Nanobody substitutions against a Ruoffia acetyltransferase

The target is a GNAT family N-acetyltransferase from Ruoffia, possibly a single domain of it: MLINLVDKDPDVIKAVADLWLTVNLEVHDFVDPAYWTSHYDDVLSAFHEANMVLYQEDNRLLGFVGMTGDYIAGIFIEKESRHRGIGSQLLTYLKSQHKSLTLSVYSRNSQAIQFYKRHGFQFIEECLDEETQEREWLMTWTTT

The starting binder is a nanobody: EVQLVESGGGLVQAGGSLRLSCVASGITSSNSFMAWYRQPPGNERDWVATIGRRYTNYADSVKGRFTVSRDNAKNTLYLQMNSLEPEDTATYYCWDFKRFIWGQGTLVTVSS

In silico complex, binder last:
Amino acid sequence: MLINLVDKDPDVIKAVADLWLTVNLEVHDFVDPAYWTSHYDDVLSAFHEANMVLYQEDNRLLGFVGMTGDYIAGIFIEKESRHRGIGSQLLTYLKSQHKSLTLSVYSRNSQAIQFYKRHGFQFIEECLDEETQEREWLMTWTTT
Amino acid sequence: EVQLVESGGGLVQAGGSLRLSCVASGITSSNSFMAWYRQPPGNERDWVATIGRRYTNYADSVKGRFTVSRDNAKNTLYLQMNSLEPEDTATYYCWDFKRFIWGQGTLVTVSS
């Protein structure tokens, strides 16, 4: 069930931040784990101000997407809930609400890149992420 | 340690202009996404503009009046605000997506 997070309940924000950390530690294991853990408190604070769409079942958080404007800060899906189309549902919902969407994705995350390509995102440019020393792709989708 | 420092706020009459600056210590990257947000008195923080490499976007309420830009040599993010209206009154913050940090804010007051 998709939920726009309007009421910034601290327990919900904490669950979102915990999922953000868990997914990044697993999926972006080519980045020093200390990078993710050292940012947890700042991310928790930032999510208090972020626009988020949650995917929940039986009051359990299975995934979410964080937004600032039409920039996707990330799509995060619980490991056991992947391959159930949750990411596609979140992204389809965002496309219904926005004329364009933009994101950055690490070039080494080939599964995410293929997912965004299947959803009509196009490569714009590659840049170096100086904090992690990993290359990133800027990708964009625009409604027709 | 990384810090963002906003400046350029102040009191201005409706129809006037201001240019806000956000200086980033220790950050030198044209690749970073940065944003301007604003918090009107008694309200939540609202998104204003986002800038990345070859990317800019604006909230509908400021399109055509505000321009975001940056000078990578000076590690500085700018917000040029023209045709200011009383509803633009807010504390303006810059945000760094990669470092997950906010600046301290700079107050803009637009009088009618």
């Amino acid at each position: 069930m998709l939920i726009n997070l309007v009421d910034k309940d601290p327990d919900v924000i904490k669950a979102v931040a915990d999922l953000w950390l868990t997914v990044n530690l697993e999926v972006h294991d080519f980045v020093d784990p200390a990078y993710w853990t050292s940012h947890y408190d700042d991310v928790l604070s930032a999510f208090h101000e972020a626009n988020m769409v949650l995917y929940q079942e039986d009051n359990r958080l299975l995934g979410f997407v964080g937004m600032t404007g039409d920039y996707i800060a990330g799509i995060f899906i619980e490991k056991e809930s992947r391959h159930r189309g949750i990411g596609s549902q979140l992204l389809t919902y965002l496309k219904s609400q926005h004329k364009s969407l933009t994101l950055s994705v690490y070039s080494r995350n080939s599964q995410a890149i293929q997912f965004y390509k299947r959803h009509g995102f196009q490569f714009i440019e590659e840049c170096l992420d100086e904090e992690t020393q990993e290359r990133e792709w800027l990708m964009t989708w625009t409604t027709t | 340690e990384v810090q963002l420092v906003e400046s350029g706020g102040g009191l201005v009459q409706a129809g006037g202009s201001l240019r806000l600056s956000c200086v980033a210590s220790g950050i030198t990257s044209s690749n970073s996404f940065m944003a301007w947000y604003r918090q009107p008195p008694g309200n939540e923080r609202d998104w204003v503009a986002t800038i990345g490499r070859r990317y800019t976007n604006y909230a509908d309420s400021v399109k055509g009046r505000f321009t975001v830009s940056r000078d990578n040599a000076k590690n500085t993010l700018y917000l040029q605000m023209n045709s200011l209206e009383p509803e633009d009154t807010a504390t303006y913050y810059c945000w760094d997506f990669k470092r997950f940090i906010w600046g301290q804010g700079t107050l803009v007051t637009v009088s009618s």

The site spans target helices bearing Tyr35, His39 and Ala46, strands bearing Tyr71, Thr102 and Leu138, and an acidic stretch from Glu125 to Glu136. The binder meets it with all three CDR loops and part of its framework. Residues are numbered sequentially along each chain, not by an antibody scheme.

All structures and outcomes here are computed, so every statement about binding is a prediction from a modeled interface, not a measurement. Each mutant is compared with the parent sequence, meaning the best design so far, and substitutions are always in the binder.

What follows from aspartate in place of Thr28, tyrosine in place of Phe33, tyrosine in place of Arg54 and asparagine in place of Tyr55? In CDR1, Thr28 grazes target Glu130 and Phe33 rests against target Tyr71, Thr102 and Leu138. In CDR2, Arg54 forms a salt bridge with target Glu125, and Tyr55 hydrogen-bonds to target Asp70 and touches Thr102. The mutant ranks worse. Its placement on the target is uncertain, so no single substitution can be blamed.

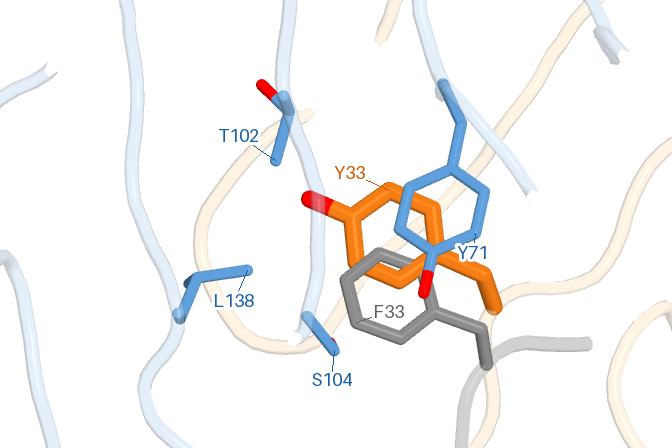
Tyrosine in place of Phe33 near target Tyr71, Thr102, Ser104 and Leu138, with the old side chain gray, the new one orange and the target's residues blue. These views use one predicted model apiece and draw its polar contacts as dashes; the text counts only contacts that most of the models share.

How does the binder fare with arginine in place of Ser29, tryptophan in place of Tyr55, arginine in place of Asn57 and alanine in place of Arg99? Ser29 touches target Glu130, Tyr55 and Asn57 hydrogen-bond to target Asp70, and CDR3's Arg99 pairs with target Glu131. This is a poorer predicted binder, with no reliable model of its contacts. Disturbing both partners of Asp70 while removing a salt bridge may be the cost.

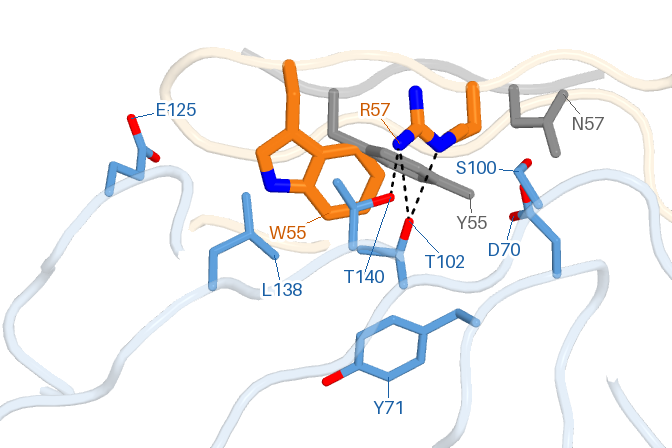
Tryptophan in place of Tyr55 and arginine in place of Asn57, near target Asp70, Tyr71 and Thr102.

What about leucine in place of Arg53 with asparagine in place of Ile101? Arg53 makes a salt bridge to target Glu125, while Ile101 in CDR3 only brushes target Asp42. The pair is predicted to be harmless, and the parent sequence stays. The modeled position is doubtful, but the result hints that this salt bridge is dispensable.

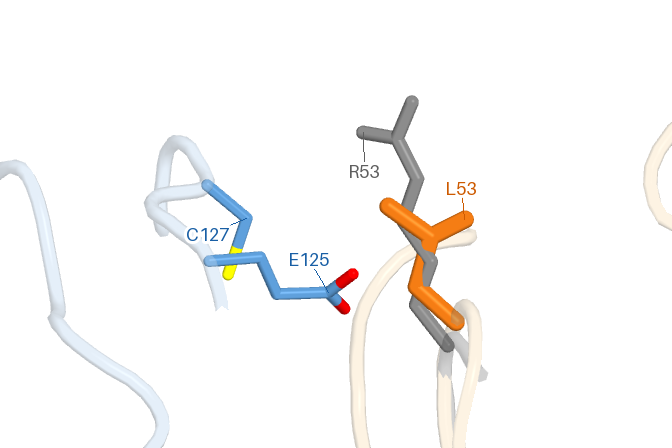
Leucine in place of Arg53, beside target Glu125 and Cys127.

What does serine in place of Arg54 do by itself? The arginine forms a salt bridge with target Glu125. The mutant ranks far better and becomes the parent sequence. Ser54 hydrogen-bonds to Glu125 through both backbone and side chain. Binder Phe100 gains contact with target Trp20 and Tyr35, while Phe33 leaves target Thr102. A small polar residue probably lets the loop settle closer than a long, flexible one does.

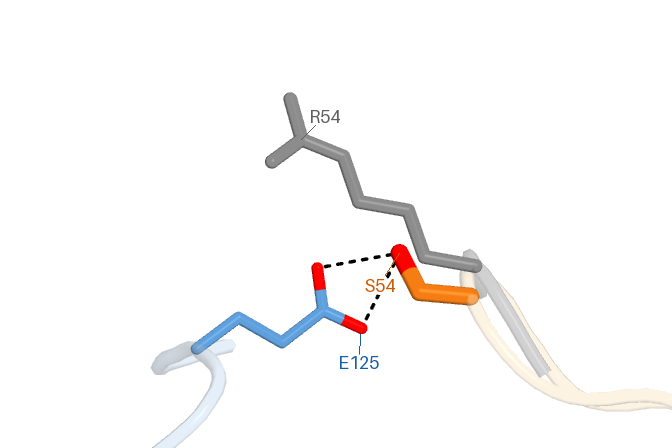
Serine in place of Arg54, beside target Glu125.

What happens with tyrosine in place of Arg53 and arginine in place of Lys98? Arg53 pairs with target Glu125. Lys98, in CDR3, forms salt bridges with target Asp129 and Glu136, touches Glu131 and bonds through its backbone to Tyr35. The mutant is expected to be a stronger binder, and both substitutions carry forward. Tyr53 lies against target Cys127 and hydrogen-bonds to Glu136. Arg98 keeps the lysine's contacts and adds a hydrogen bond to target Ser104, plausibly because its broad guanidinium group reaches more partners. Either change could account for the gain.

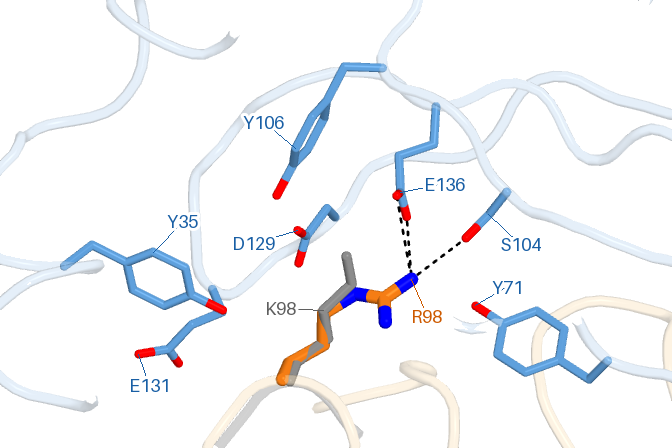
Arginine in place of Lys98, among target Tyr35, Ser104, Asp129, Glu131 and Glu136.

What is the effect of aspartate in place of Phe33 and tryptophan in place of Ser54? Phe33 now contacts target Tyr71, Ser104 and Leu138, and Ser54 bonds to target Glu125. The pair is predicted to destabilize the complex greatly, and no dependable binding position emerges. A charge against a largely nonpolar patch, or a bulky ring where serine fits, could be responsible.

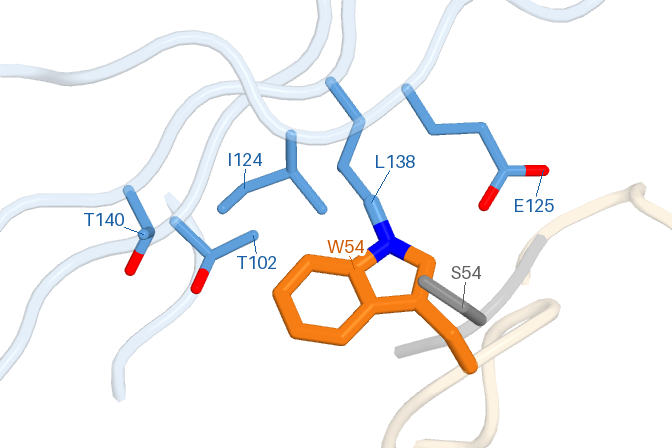
Tryptophan in place of Ser54, near target Ile124, Glu125 and Leu138.

How do leucine in place of Phe33, histidine in place of Tyr55, threonine in place of Asn57 and glutamine in place of Arg98 work together? Phe33 and Tyr55 both meet target Tyr71 and Leu138, Tyr55 and Asn57 bond to target Asp70, and Arg98 pairs with target Asp129 and Glu136. The mutant ranks far worse. Its contacts cannot be modeled with confidence, though glutamine lacks the charge for those salt bridges and the other changes may add to the loss.

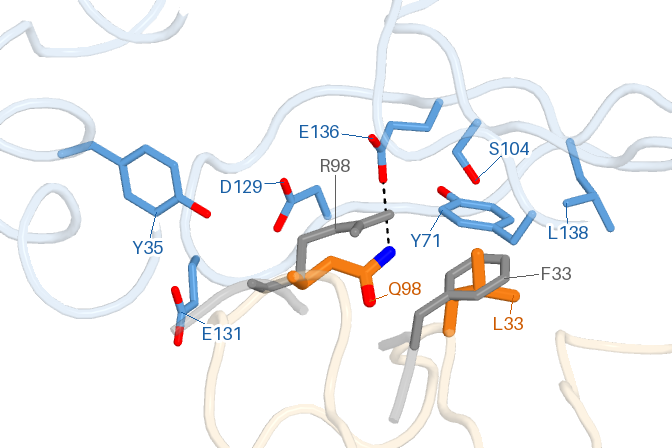
Glutamine in place of Arg98 and leucine in place of Phe33, near target Tyr71, Asp129, Glu136 and Leu138.

What comes of threonine in place of Ser54 and phenylalanine in place of Arg98? Ser54 bonds to target Glu125, and Arg98 sits among target Asp129, Glu131 and Glu136. This is a much poorer predicted binder, without a trustworthy placement. An uncharged ring in an acidic cluster is the likelier cause, although threonine's extra methyl group cannot be excluded.

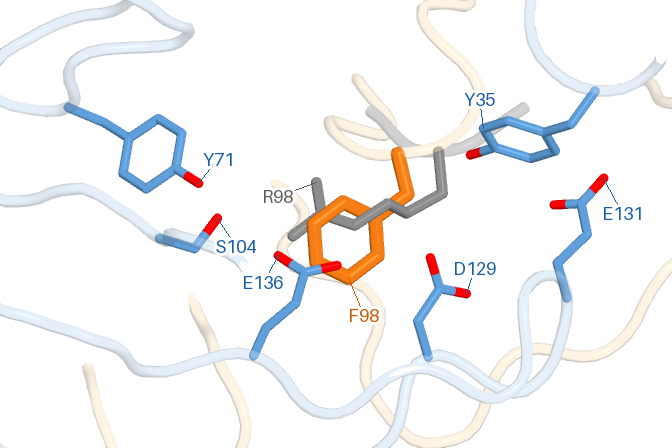
Phenylalanine in place of Arg98, near target Asp129, Glu131 and Glu136.

What does leucine in place of Tyr55 do alone? The tyrosine bonds to target Asp70 and lies across Tyr71, Thr102 and Leu138. The substitution is predicted to be very harmful. Of these partners Leu55 keeps only Leu138, and binder Arg98 loses some contact with target Glu131. The position seems to need a large ring that can also form a hydrogen bond.

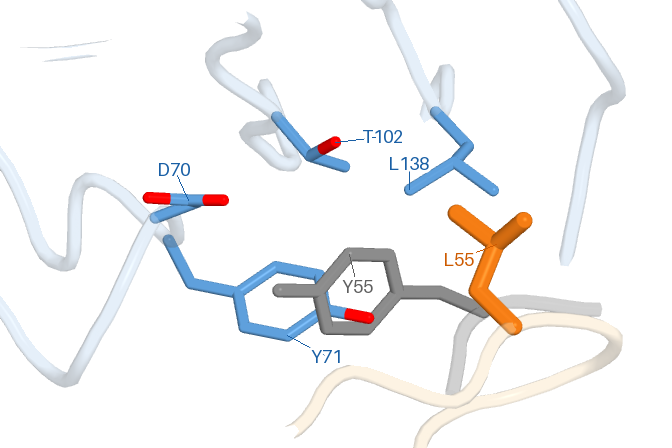
Leucine in place of Tyr55, near target Asp70, Tyr71, Thr102 and Leu138.

And leucine in place of Phe33 alone? The phenylalanine reaches target Tyr71, Ser104 and Leu138. The mutant is expected to be a much weaker binder. Leu33 retains only Tyr71, and CDR2 rearranges: Tyr53 trades target Cys127 and Glu136 for a backbone bond to Glu125, while Tyr55 switches its hydrogen bond from target Asp70 to Thr102. With these neighbors, the phenyl ring apparently helps hold CDR2 in position.

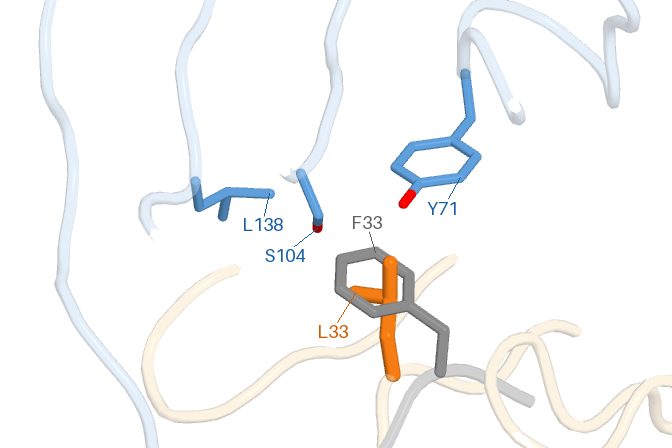
Leucine in place of Phe33, near target Tyr71, Ser104 and Leu138.

What results from leucine in place of Phe33, valine in place of Gly52, tryptophan in place of Tyr55 and arginine in place of Ile101? Phe33 and Tyr55 share target Tyr71 and Leu138, Tyr55 also bonds to Asp70, Gly52 in CDR2 has no consistent partner, and Ile101 skims target Asp42. The mutant ranks better, and all four substitutions enter the parent sequence.

Leu33 makes only light contact, but Val52 and Trp55 press against target Tyr71, Trp55 hydrogen-bonds to Thr102, and Arg101 forms a salt bridge with Asp42. Binder Asn57 adds a bond to the backbone of target Asp70, while Ser54 loses its backbone bond to Glu125 and Arg98 its bond to Ser104. The added CDR2 bulk may make up for the missing phenyl ring, though no substitution can be credited separately.

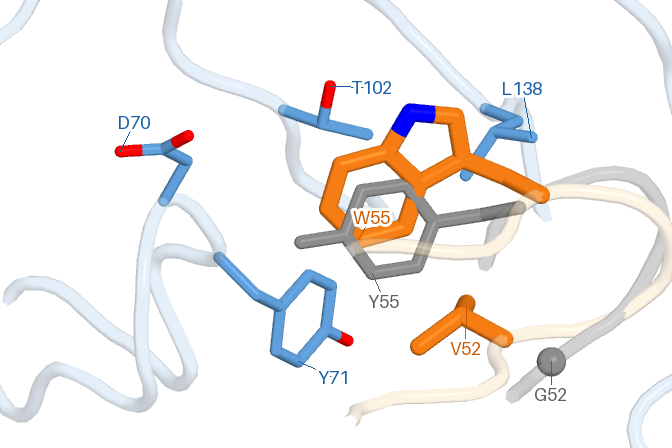
Tryptophan in place of Tyr55 and valine in place of Gly52, near target Asp70, Tyr71, Thr102 and Leu138.

How does alanine in place of Thr50 combine with lysine in place of Tyr53? Thr50, in CDR2, lightly meets target Thr68 and Tyr71. Tyr53 rests on target Cys127 and Leu128 and bonds to Glu136. The mutant ranks far worse. Ala50 has no lasting contact, and Lys53 lies along target Glu125 and Cys127 without a salt bridge. Binder Asn57 loses its bond to the target's Asp70 backbone, and Phe97 leaves Tyr71. Either substitution may have loosened the wider fit.

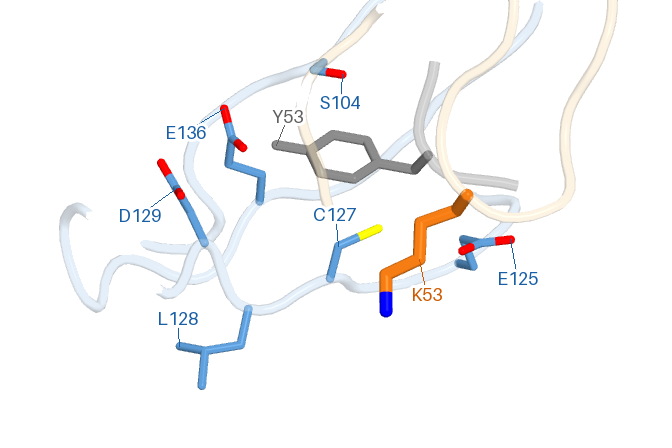
Lysine in place of Tyr53, near target Glu125, Cys127, Leu128 and Glu136.

What about asparagine in place of Ser30, arginine in place of Tyr53, tyrosine in place of Trp55 and lysine in place of Arg98? Ser30, in CDR1, grazes target Glu130 and Glu131. Tyr53 bonds to target Glu136, Trp55 covers target Tyr71 and Thr102, and Arg98 engages the acidic cluster. The set is predicted to destabilize the complex substantially. Asn30 gains a backbone bond to target Glu130 and Arg53 bonds to the Leu128 backbone, but position 53 loses Glu136. Tyr55 merely touches target Thr102, and Lys98 keeps its salt bridges but loses Glu131. These combined losses probably outweigh the new bonds.

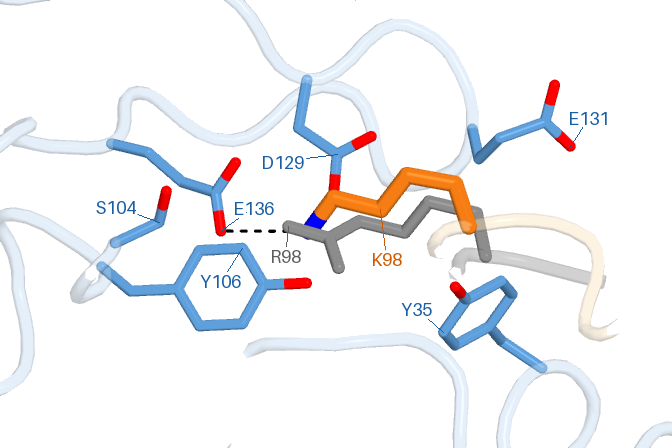
Lysine in place of Arg98, among target Tyr35, Asp129, Glu131 and Glu136.

What do histidine in place of Ser30 and lysine in place of Arg101 do? Ser30 sits at the fringe of target Glu130 and Glu131, and Arg101 pairs with target Asp42. The mutant ranks about the same, so the parent sequence is kept. His30 and binder Ser29 lean on target Glu130, and Lys101 preserves the salt bridge, suggesting that either positive side chain serves there.

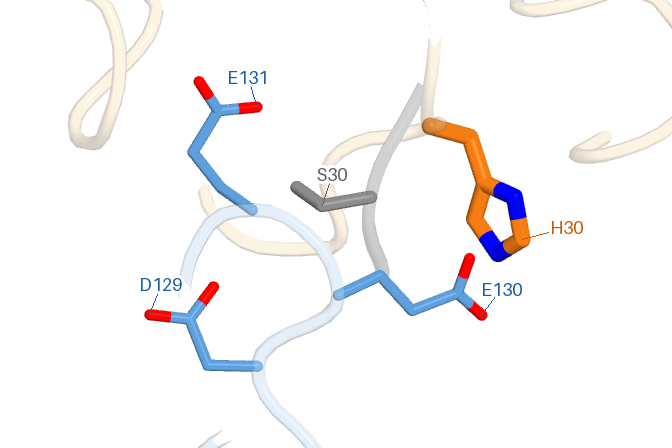
Histidine in place of Ser30, beside target Asp129, Glu130 and Glu131.

What is the effect of threonine in place of Asn57 alone? The asparagine hydrogen-bonds to both backbone and side chain of target Asp70. The mutant is a far poorer predicted binder. Thr57 hardly reaches Asp70, and farther away binder Trp102 loses a bond to the backbone of target Ala46. Threonine is polar too, but it probably lacks the reach and geometry of the amide.

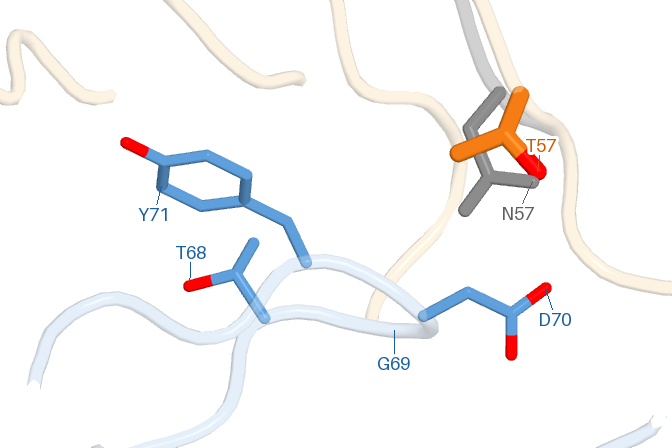
Threonine in place of Asn57, near target Thr68, Gly69, Asp70 and Tyr71.

How does the binder respond to phenylalanine in place of Ser30, aspartate in place of Arg98, histidine in place of Arg99 and leucine in place of Phe100? Ser30 grazes target Glu130 and Glu131, both arginines form salt bridges in the acidic cluster, and Phe100 nestles against target Trp20, His39, Asp42 and Val43. The combination is predicted to be very harmful. Phe30 finds no stable partner, Asp98 puts a negative charge near target Glu131, His99 only brushes that residue, and Leu100 keeps just Val43. Repulsion, lost salt bridges and reduced packing probably all contribute.

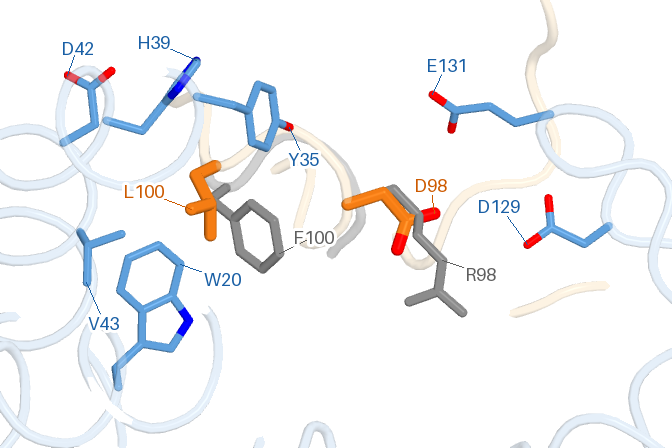
Leucine in place of Phe100 and aspartate in place of Arg98, near target Trp20, His39, Val43, Asp129 and Glu131.

The best design overall carries Leu33, Val52, Tyr53, Ser54, Trp55, Arg98 and Arg101. It ranks far better than the starting binder, and its interface is confidently modeled: EVQLVESGGGLVQAGGSLRLSCVASGITSSNSLMAWYRQPPGNERDWVATIVYSWTNYADSVKGRFTVSRDNAKNTLYLQMNSLEPEDTATYYCWDFRRFRWGQGTLVTVSS

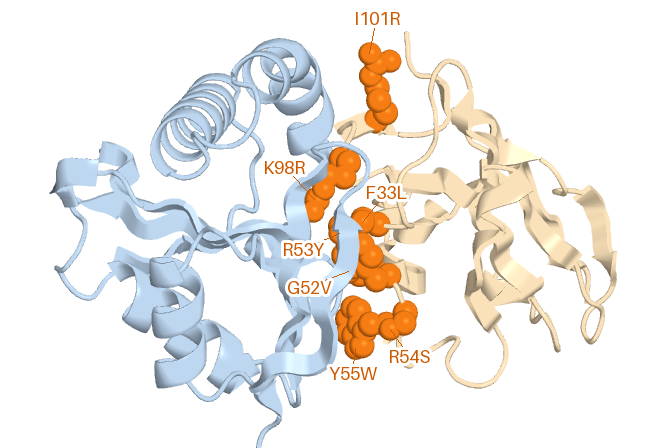
The whole final complex, with the target pale blue, the binder pale orange and the side chains that differ from the start as orange spheres.

The predictions favor a CDR2 that fits closely against the target. Single substitutions support a small polar serine at binder position 54 for target Glu125, a large hydrogen-bonding aromatic at 55 over target Tyr71 and Thr102, and asparagine at 57 for target Asp70. Val52 against target Tyr71 and Tyr53 reaching target Cys127 and Glu136 are favored too, but were tested only in combinations.

In CDR3, the predictions favor positive charge at 98 and 99 facing target Asp129, Glu131 and Glu136, and arginine or lysine at 101 facing Asp42. Binder Phe97 covers target Tyr71 and Phe100 meets the target helices, with framework Tyr37, Arg45, Trp47 and Trp102 completing the interface.

The models argue against neutral or acidic residues at 98, leucine at 55, threonine at 57, and shrinking Phe33 without compensating changes. Nor do they reward positive charge everywhere on this acidic surface: at 53 and 54, the best design uses uncharged side chains that hydrogen-bond to the target.